# Side-chain replacements in a minibinder against a HigB domain protein

The target, a bacterial HigB domain-containing protein from a toxin-antitoxin system, had this sequence: MHIIARKTLIEFAEKYPDAKAPLKRWWTVCRKNNFGSFAELKRTFGSADIVLNCLIFNIGEGKYRLVARVNFTAYRLWIKYILPHKAYEKLNLREDEKCQ

The starting design was an 88-residue minibinder: SELVREMYDRVEEIARKHYPEGKGSISSKEELREFLEENYEVVKKMPKMRALIERALDRIDEMKTPEEYDKFAEIVEDAIDEFLFDIN

Computed backbone of the complex, before any changes:
Amino acid sequence: MHIIARKTLIEFAEKYPDAKAPLKRWWTVCRKNNFGSFAELKRTFGSADIVLNCLIFNIGEGKYRLVARVNFTAYRLWIKYILPHKAYEKLNLREDEKCQ
Amino acid sequence: SELVREMYDRVEEIARKHYPEGKGSISSKEELREFLEENYEVVKKMPKMRALIERALDRIDEMKTPEEYDKFAEIVEDAIDEFLFDIN
Repeated sequence: MHIIARKTLIEFAEKYPDAKAPLKRWWTVCRKNNFGSFAELKRTFGSADIVLNCLIFNIGEGKYRLVARVNFTAYRLWIKYILPHKAYEKLNLREDEKCQ
Repeated sequence: SELVREMYDRVEEIARKHYPEGKGSISSKEELREFLEENYEVVKKMPKMRALIERALDRIDEMKTPEEYDKFAEIVEDAIDEFLFDIN
């Protein structure tokens, strides 16, 4: 998968140093695989979820959430949010224009 | 560091220009050259990244199809991203 908005990863890892290794692992797995569907992706990321065009990944044993817009035809991810779990709970992704 | 952060900002700006959300591939030789030259100006002080892009520019005329252009741009971007992530 081609991952766009890498600045978000780096900024979050600087602010939350314990996220650096889990985010590097997430990035490495995504980069090494081309997922053509959510079903294919979920075989690798069993706890992942999808809301509209956004994938939600658990990072750092559920401590963090990564939200990325996906295009499965182009094998691309655009990172939208990386948040602590509590901040993620306040989002409404179904009404978020970034996921439309 | 501030230098590494500035490079991330510039690389991300280039990526968003050529890969806008909802669409986008680098589908012409001219766009591929522009993409490579823009990234070159960001990373040319790093010998490994400079050499990677210089080799890509030297071989650009060997590519004939939109798929080849897009795939090659992705390979170069992934290498830059991996390098920048590892030095942070």

The site combined the target's N-terminal segment, a helical surface including Arg6, Lys7, Ile10, Trp27 and Arg31, and strands bearing His2, Ile4, Arg69, Arg76, Trp78 and Lys80. It was rich in positive charge, with hydrophobic side chains interspersed. The binder met it with helix 1, the following loop and helix 4.

All structures and outcomes here are computer predictions, with binding judged from a modelled interface rather than measured. Each variant was compared with the parent sequence, meaning the best design up to that point.

## 1. Asp78→Tyr and Asp81→Trp

With Asp78→Tyr and Asp81→Trp together in binder helix 4, predicted affinity rose sharply. Asp78 had rested against target Arg31; tyrosine kept that contact, reached target Arg6 and hydrogen-bonded to the backbone of target Met1. Asp81 had formed a salt bridge with target Arg6, whereas tryptophan lay across the target's Arg6, Lys7 and Ile10.

Aromatic rings can cover both aliphatic residues and the long stems of basic ones, which probably outweighed the lost charge pair. The gain could not be divided between the replacements, and both entered the parent sequence.

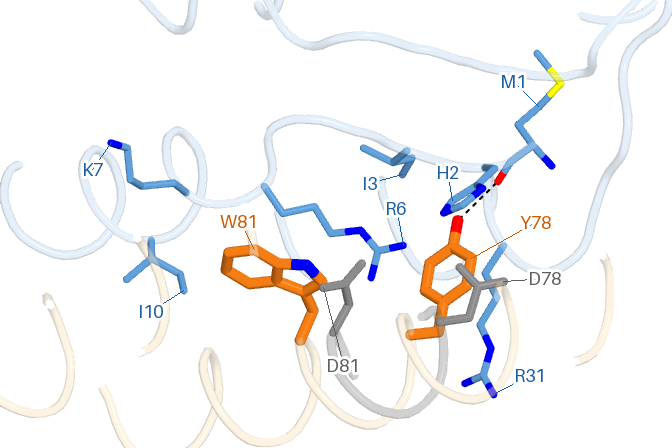
Asp78→Tyr and Asp81→Trp near target Met1, Arg6, Lys7, Ile10 and Arg31, with old side chains in gray, new ones in orange and target residues in blue. The close-ups each come from a single predicted structure, whose polar contacts are dashed; the description keeps to bonds found in a majority of the models.

## 2. Glu74→Asp

Glu74→Asp, in helix 4, was inferior by the score. Glutamate had leaned on target His2, and aspartate did so too, adding a hydrogen bond to it and a salt bridge to target Arg31. However, binder Tyr78 lost its contacts with target Met1 and Arg6. The shorter acid may have made its new bonds at its neighbor's expense.

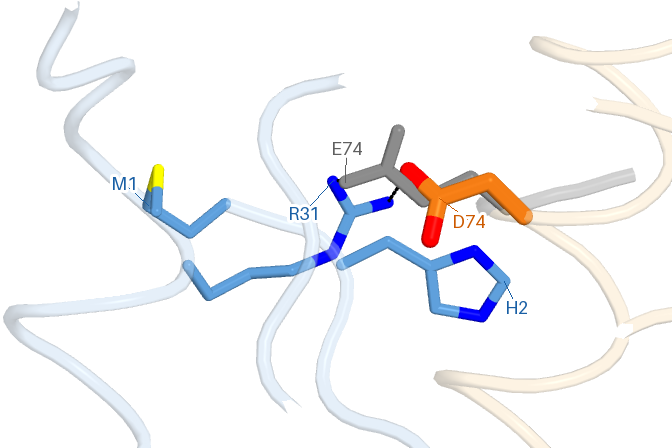
Glu74→Asp with target Met1, His2 and Arg31.

## 3. Phe85→Met

The modelled interface deteriorated with Phe85→Met, near the end of helix 4. Phenylalanine had occupied a broad patch formed by target Leu9, Ile10, Ala13, Lys20, Lys24 and Trp27, with a backbone hydrogen bond to Lys20. Methionine retained only the contact with Ile10. A flexible, unbranched chain pays to become ordered, and here it perhaps gained too little in return.

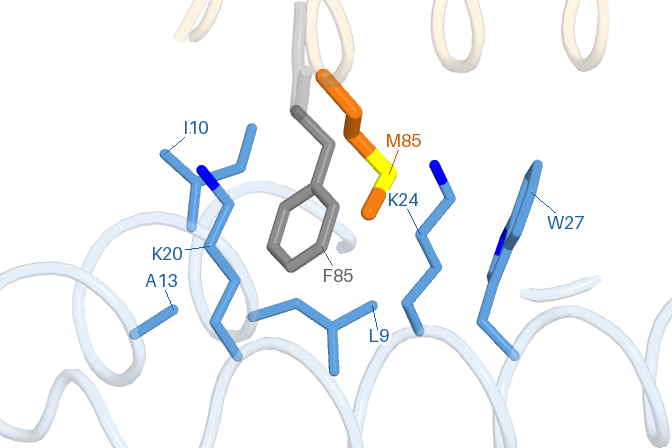
Phe85→Met with target Leu9, Ile10, Ala13, Lys20, Lys24 and Trp27.

## 4. Glu21→Val and Glu77→Arg

Combining Glu21→Val in the loop after helix 1 with Glu77→Arg in helix 4 was strongly disfavored by the calculation. Glu21 had paired with target Arg69 and Lys80 and lain against target Trp78, while Glu77 had bonded to target His2 and Arg6. The variant could not be placed reliably, so its contacts were unknown. Removing acids and adding a base opposite a basic surface was a plausible cause, but neither replacement could be singled out.

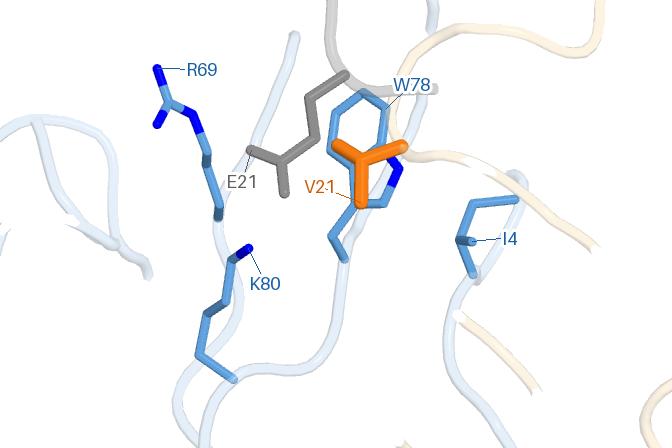
Glu21→Val, with the variant laid onto the earlier design's pose, near target Ile4, Arg69, Trp78 and Lys80.

## 5. Glu12→Tyr

Computed binding went down with Glu12→Tyr in helix 1. Both side chains touched target Ala5 and Lys7, but only glutamate hydrogen-bonded to the backbone of target Arg6 and Lys7. A carboxylate is well suited to the exposed amides at the start of a helix, and the ring apparently could not take over that role.

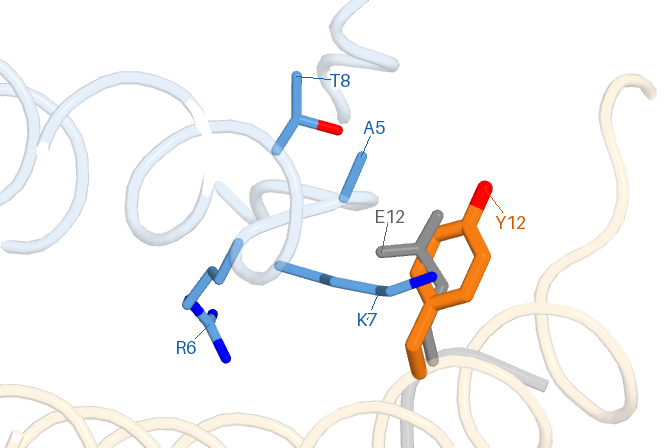
Glu12→Tyr with target Ala5, Arg6, Lys7 and Thr8.

## 6. Leu84→Trp

Leu84→Trp in helix 4 lowered predicted affinity. Leucine had only grazed target Ile10, while tryptophan settled against the target's Ile10 and Glu14. Meanwhile binder Tyr8 lost contact with target Lys7 and Glu11, and the backbone of binder Lys23 lost its hydrogen bond to target Arg76. The added bulk may have disturbed the surrounding fit.

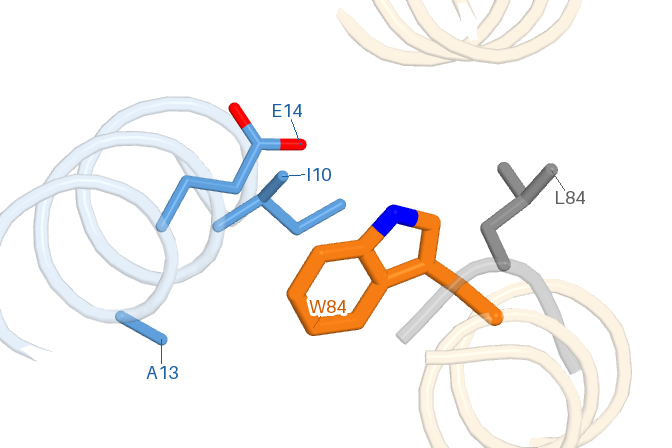
Leu84→Trp with target Ile10, Ala13 and Glu14.

## 7. Glu21→Ala

The loop replacement Glu21→Ala was disfavored by the calculation. Alanine gave up the salt bridges to target Arg69 and Lys80 and scarcely reached target Trp78. Binder Gly22 gained a backbone hydrogen bond to target Arg76, but binder Tyr19 lost its own to target Trp78. Glutamate seemed to supply both the charge and the reach needed on these strands.

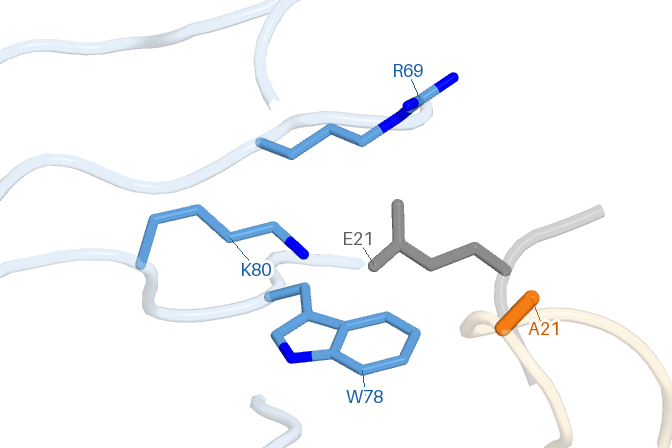
Glu21→Ala with target Arg69, Trp78 and Lys80.

## 8. Ile26→Pro

Predicted affinity fell steeply with Ile26→Pro, further along the same loop. Isoleucine had made no persistent contact with the target, yet the variant yielded no trustworthy binding arrangement. Proline restricts the backbone and lacks an amide hydrogen, so it may have distorted the loop that presented binder Tyr19 and Glu21.

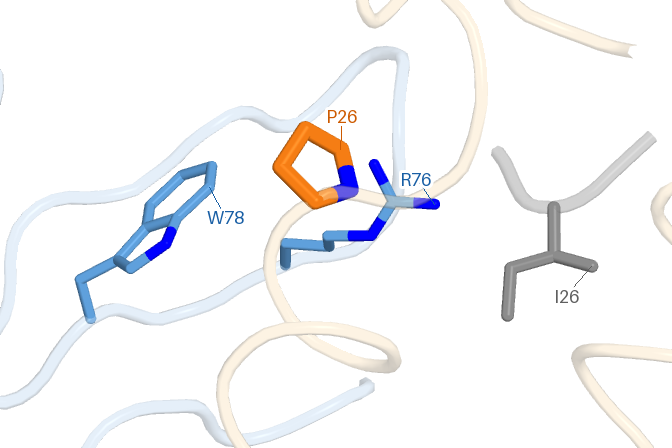
Ile26→Pro, with the variant laid onto the earlier design's pose, near target Arg76 and Trp78.

## 9. Glu77→Leu

Glu77→Leu in helix 4 was far inferior by the score. The hydrogen bond to target His2 and the salt bridge to target Arg6 disappeared, and leucine found no lasting contact in their place. Helix 1 contacts also shifted, bringing binder Arg5 near the like charge of target Lys7. This position appeared to need a polar side chain able to bond to the target.

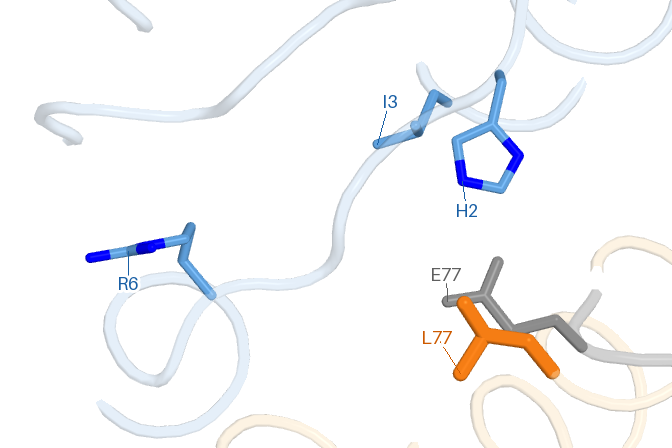
Glu77→Leu with target His2, Ile3 and Arg6.

## 10. Asp86→Gly

With Asp86→Gly at the end of helix 4, computed binding went down. Aspartate had formed a salt bridge with target Lys24, which glycine could not replace. The backbone hydrogen bond from binder Phe85 to target Lys20 also went, as did the pairing of binder Asp70 with target Arg76. Besides removing a charge, glycine may have loosened the helix end.

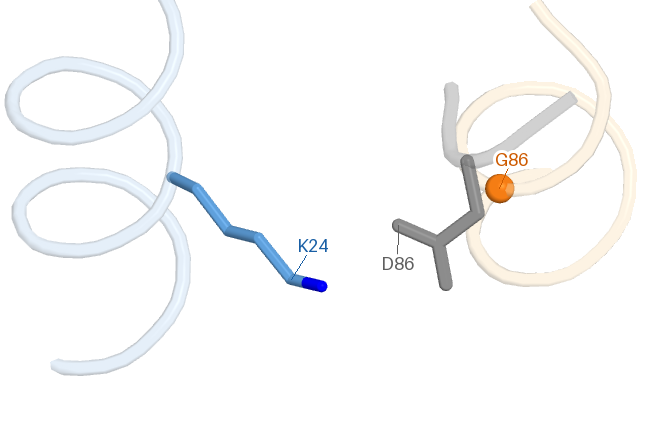
Asp86→Gly with target Lys24.

## 11. Tyr78→Leu

Tyr78→Leu in helix 4 proved inferior by the score. Leucine still touched target Arg6 and Arg31, but could not make tyrosine's hydrogen bond to the backbone of target Met1. It also lacked a flat ring to lay against the arginines. Hydrophobicity alone seemed insufficient here.

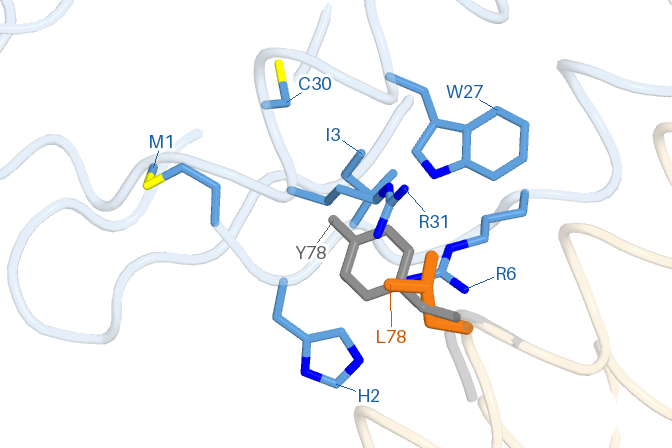
Tyr78→Leu with target Met1, His2, Arg6, Trp27 and Arg31.

## 12. Phe85→Leu

Phe85→Leu in helix 4 raised predicted affinity. Leucine exchanged phenylalanine's broad patch for contacts with just target Arg6 and Ile10. Elsewhere, binder Arg16 hydrogen-bonded to the backbone of target Ile79, the backbone of binder Gly22 bonded to target Asn71, and binder Glu74 paired with target Arg31. Binder Glu21 lost its salt bridge to target Arg69.

Methionine had also given up the patch and fared worse, so smaller size alone was no explanation. The compact, branched leucine may have let the whole binder seat differently. It was carried into the parent sequence.

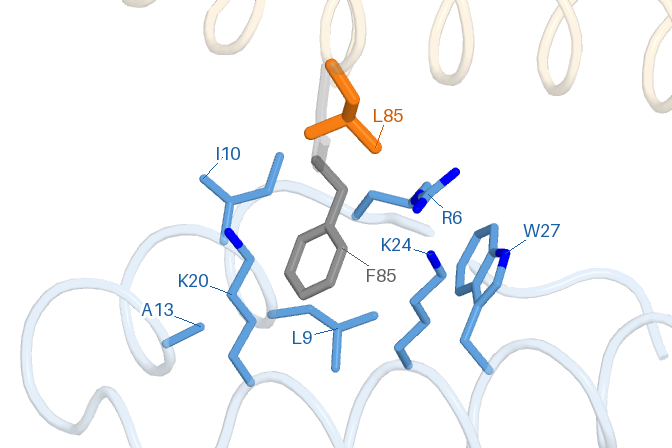
Phe85→Leu with target Arg6, Leu9, Ile10, Lys24 and Trp27.

## 13. Pro20→Ala

The calculation disfavored Pro20→Ala in the loop after helix 1. Either residue only brushed target Trp78, but the loop's bonding changed. The backbones of binder Gly22 and Gly24 lost hydrogen bonds to target Asn71 and Arg76, respectively, although binder Ser25 gained one to Arg76 and binder Glu21 regained its pairing with target Arg69. Proline's rigidity probably helped to shape this stretch.

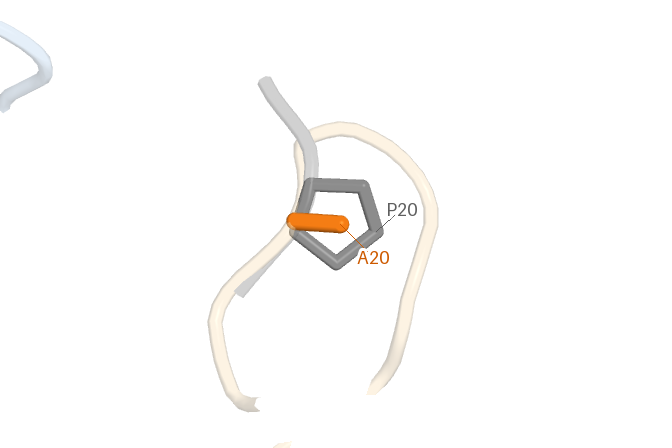
Pro20→Ala, with no target residue close enough to be drawn.

## 14. Glu74→Arg and Tyr78→Trp

The modelled interface deteriorated markedly when Glu74→Arg and Tyr78→Trp were made together in helix 4. Arginine kept the contact with target His2 but lost the salt bridge to target Arg31. In this parent sequence, binder Tyr78 lay against target Trp27 and Arg31; tryptophan did likewise and also reached target Arg6. The bonds from binder Arg16, Gly22 and Asp70 to the target strands were lost. Charge reversal, extra bulk or both could have been responsible.

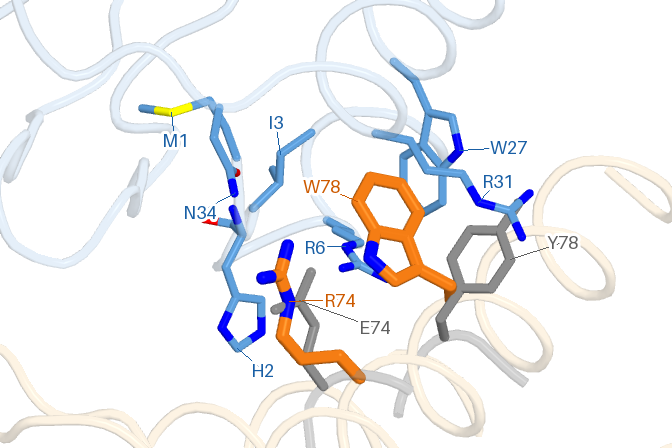
Glu74→Arg and Tyr78→Trp with target His2, Arg6, Trp27 and Arg31.

## 15. Met46→Glu

Predicted affinity fell with Met46→Glu, in a binder loop away from the interface. Neither residue engaged the target consistently, although binder Arg16, Glu74 and Leu85 lost contacts with target Ile79, Arg31 and Arg6, respectively. An effect on the binder's own packing was possible, but the contacts offered no direct explanation.

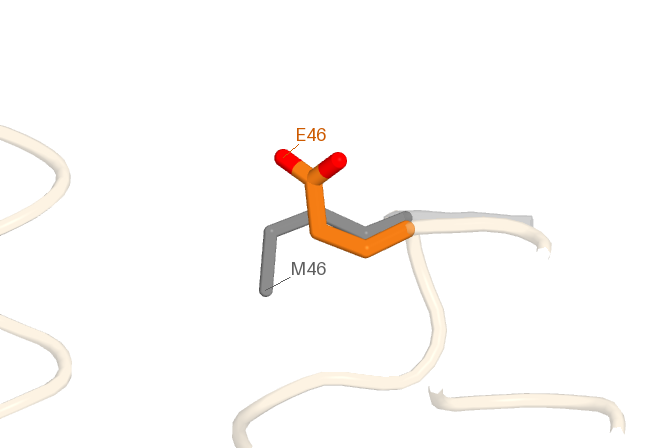
Met46→Glu, with no target residue near enough to be shown.

## 16. Glu77→His

Computed binding went down with Glu77→His in helix 4. Histidine preserved the hydrogen bond to target His2. Binder Glu82 took up a salt bridge with target Arg31 while binder Glu74 lost its own, and binder Arg16 released the backbone of target Ile79. Taken with the leucine result, this suggested that hydrogen bonding helped here, but that an acid best suited the basic surroundings.

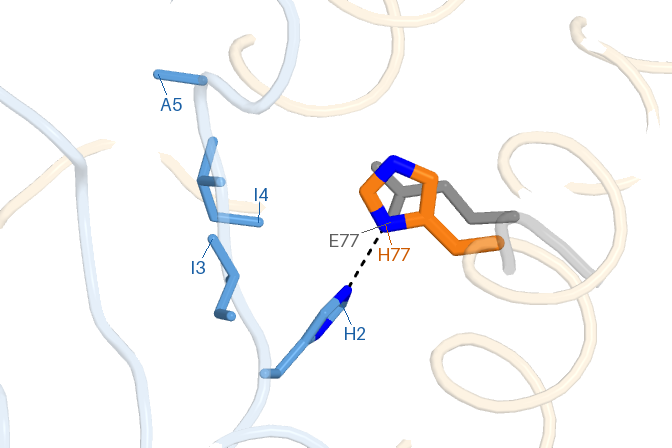
Glu77→His with target His2, Ile3, Ile4 and Ala5.

## 17. Tyr78→His

Tyr78→His in helix 4 was heavily disfavored by the calculation. Histidine kept tyrosine's contacts with target Trp27 and Arg31, and added a contact with target His2 and a hydrogen bond to the backbone of target Ile3. Yet binder Arg16, Gly22 and Glu74 lost their bonds to target Ile79, Asn71 and Arg31. The smaller, more polar ring may have seated the helix less well, though the local contacts did not account for so large a drop.

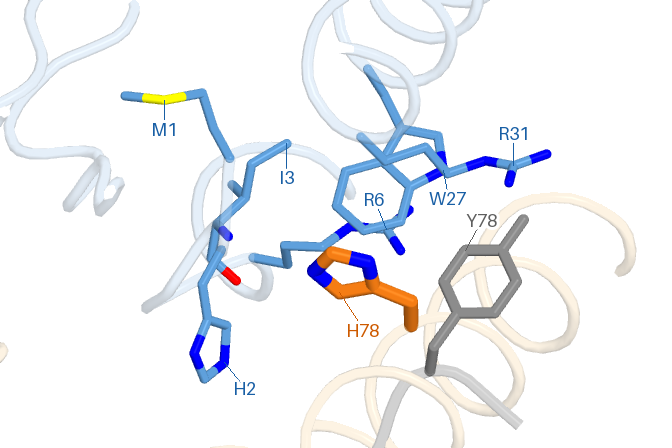
Tyr78→His with target His2, Ile3, Trp27 and Arg31.

## 18. Ala79→Glu

The modelled interface improved with Ala79→Glu in helix 4. Neither residue held a contact with the target, and no contacts changed elsewhere, so the cause remained uncertain. Extra negative charge might have complemented the basic site from a distance, although the same charge at binder position 46 had not helped. This replacement was kept.

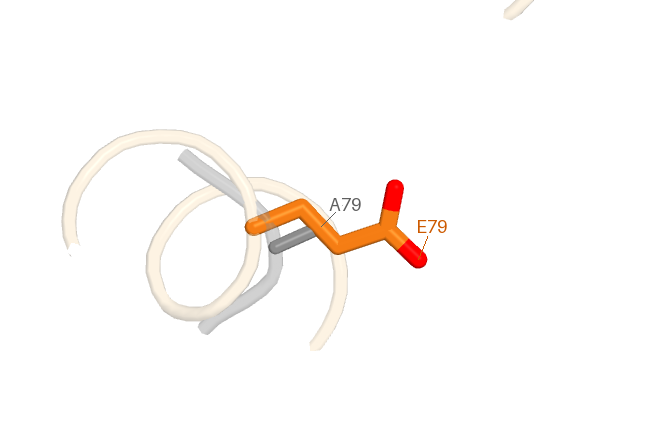
Ala79→Glu, with no target residue within drawing range.

## The final design and what the target wants

The best design carried Asp78→Tyr, Ala79→Glu, Asp81→Trp and Phe85→Leu, all in helix 4. It was far superior to the start by the score, and its interface was predicted with confidence.

Its sequence was: SELVREMYDRVEEIARKHYPEGKGSISSKEELREFLEENYEVVKKMPKMRALIERALDRIDEMKTPEEYDKFAEIVEYEIWEFLLDIN

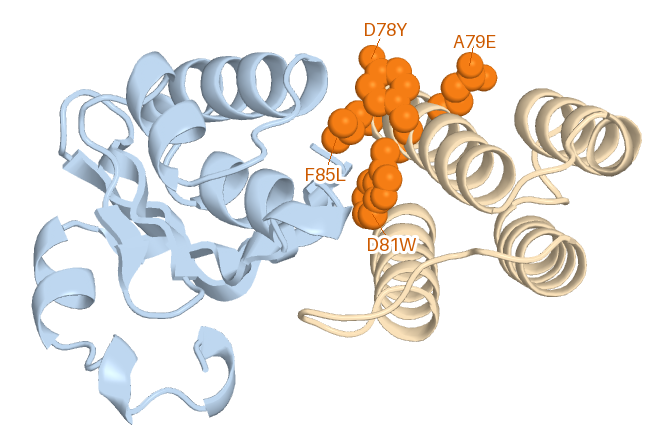
The whole final complex, with the target in pale blue, the binder in pale orange and side chains that differ from the start as orange spheres.

The predictions favored a hydrophobic face on binder helix 4: tyrosine at 78 against target Trp27 and Arg31, tryptophan at 81 across target Arg6, Lys7 and Ile10, and leucine at 85 on target Ile10. Shape mattered, since tyrosine outdid leucine and histidine at 78, and leucine outdid phenylalanine and methionine at 85. Trp81 was never tested alone.

Around that face, the calculation preferred binder glutamates: at 12 for the backbone of target Arg6 and Lys7, at 21 for target Lys80 and its neighbors, at 74 and 77 beside target His2, and at 79 without direct contact. Binder Tyr19, never varied, and the adjoining loop backbone met the target strands, with Pro20 and Ile26 apparently supporting the loop's shape.

The changes to avoid, on these predictions, were removing those acids or binder Asp86, putting tryptophan at 84 or glutamate at 46, and removing the loop's proline at 20 or adding one at 26. New local contacts were a poor guide when they came with losses elsewhere in the modelled interface.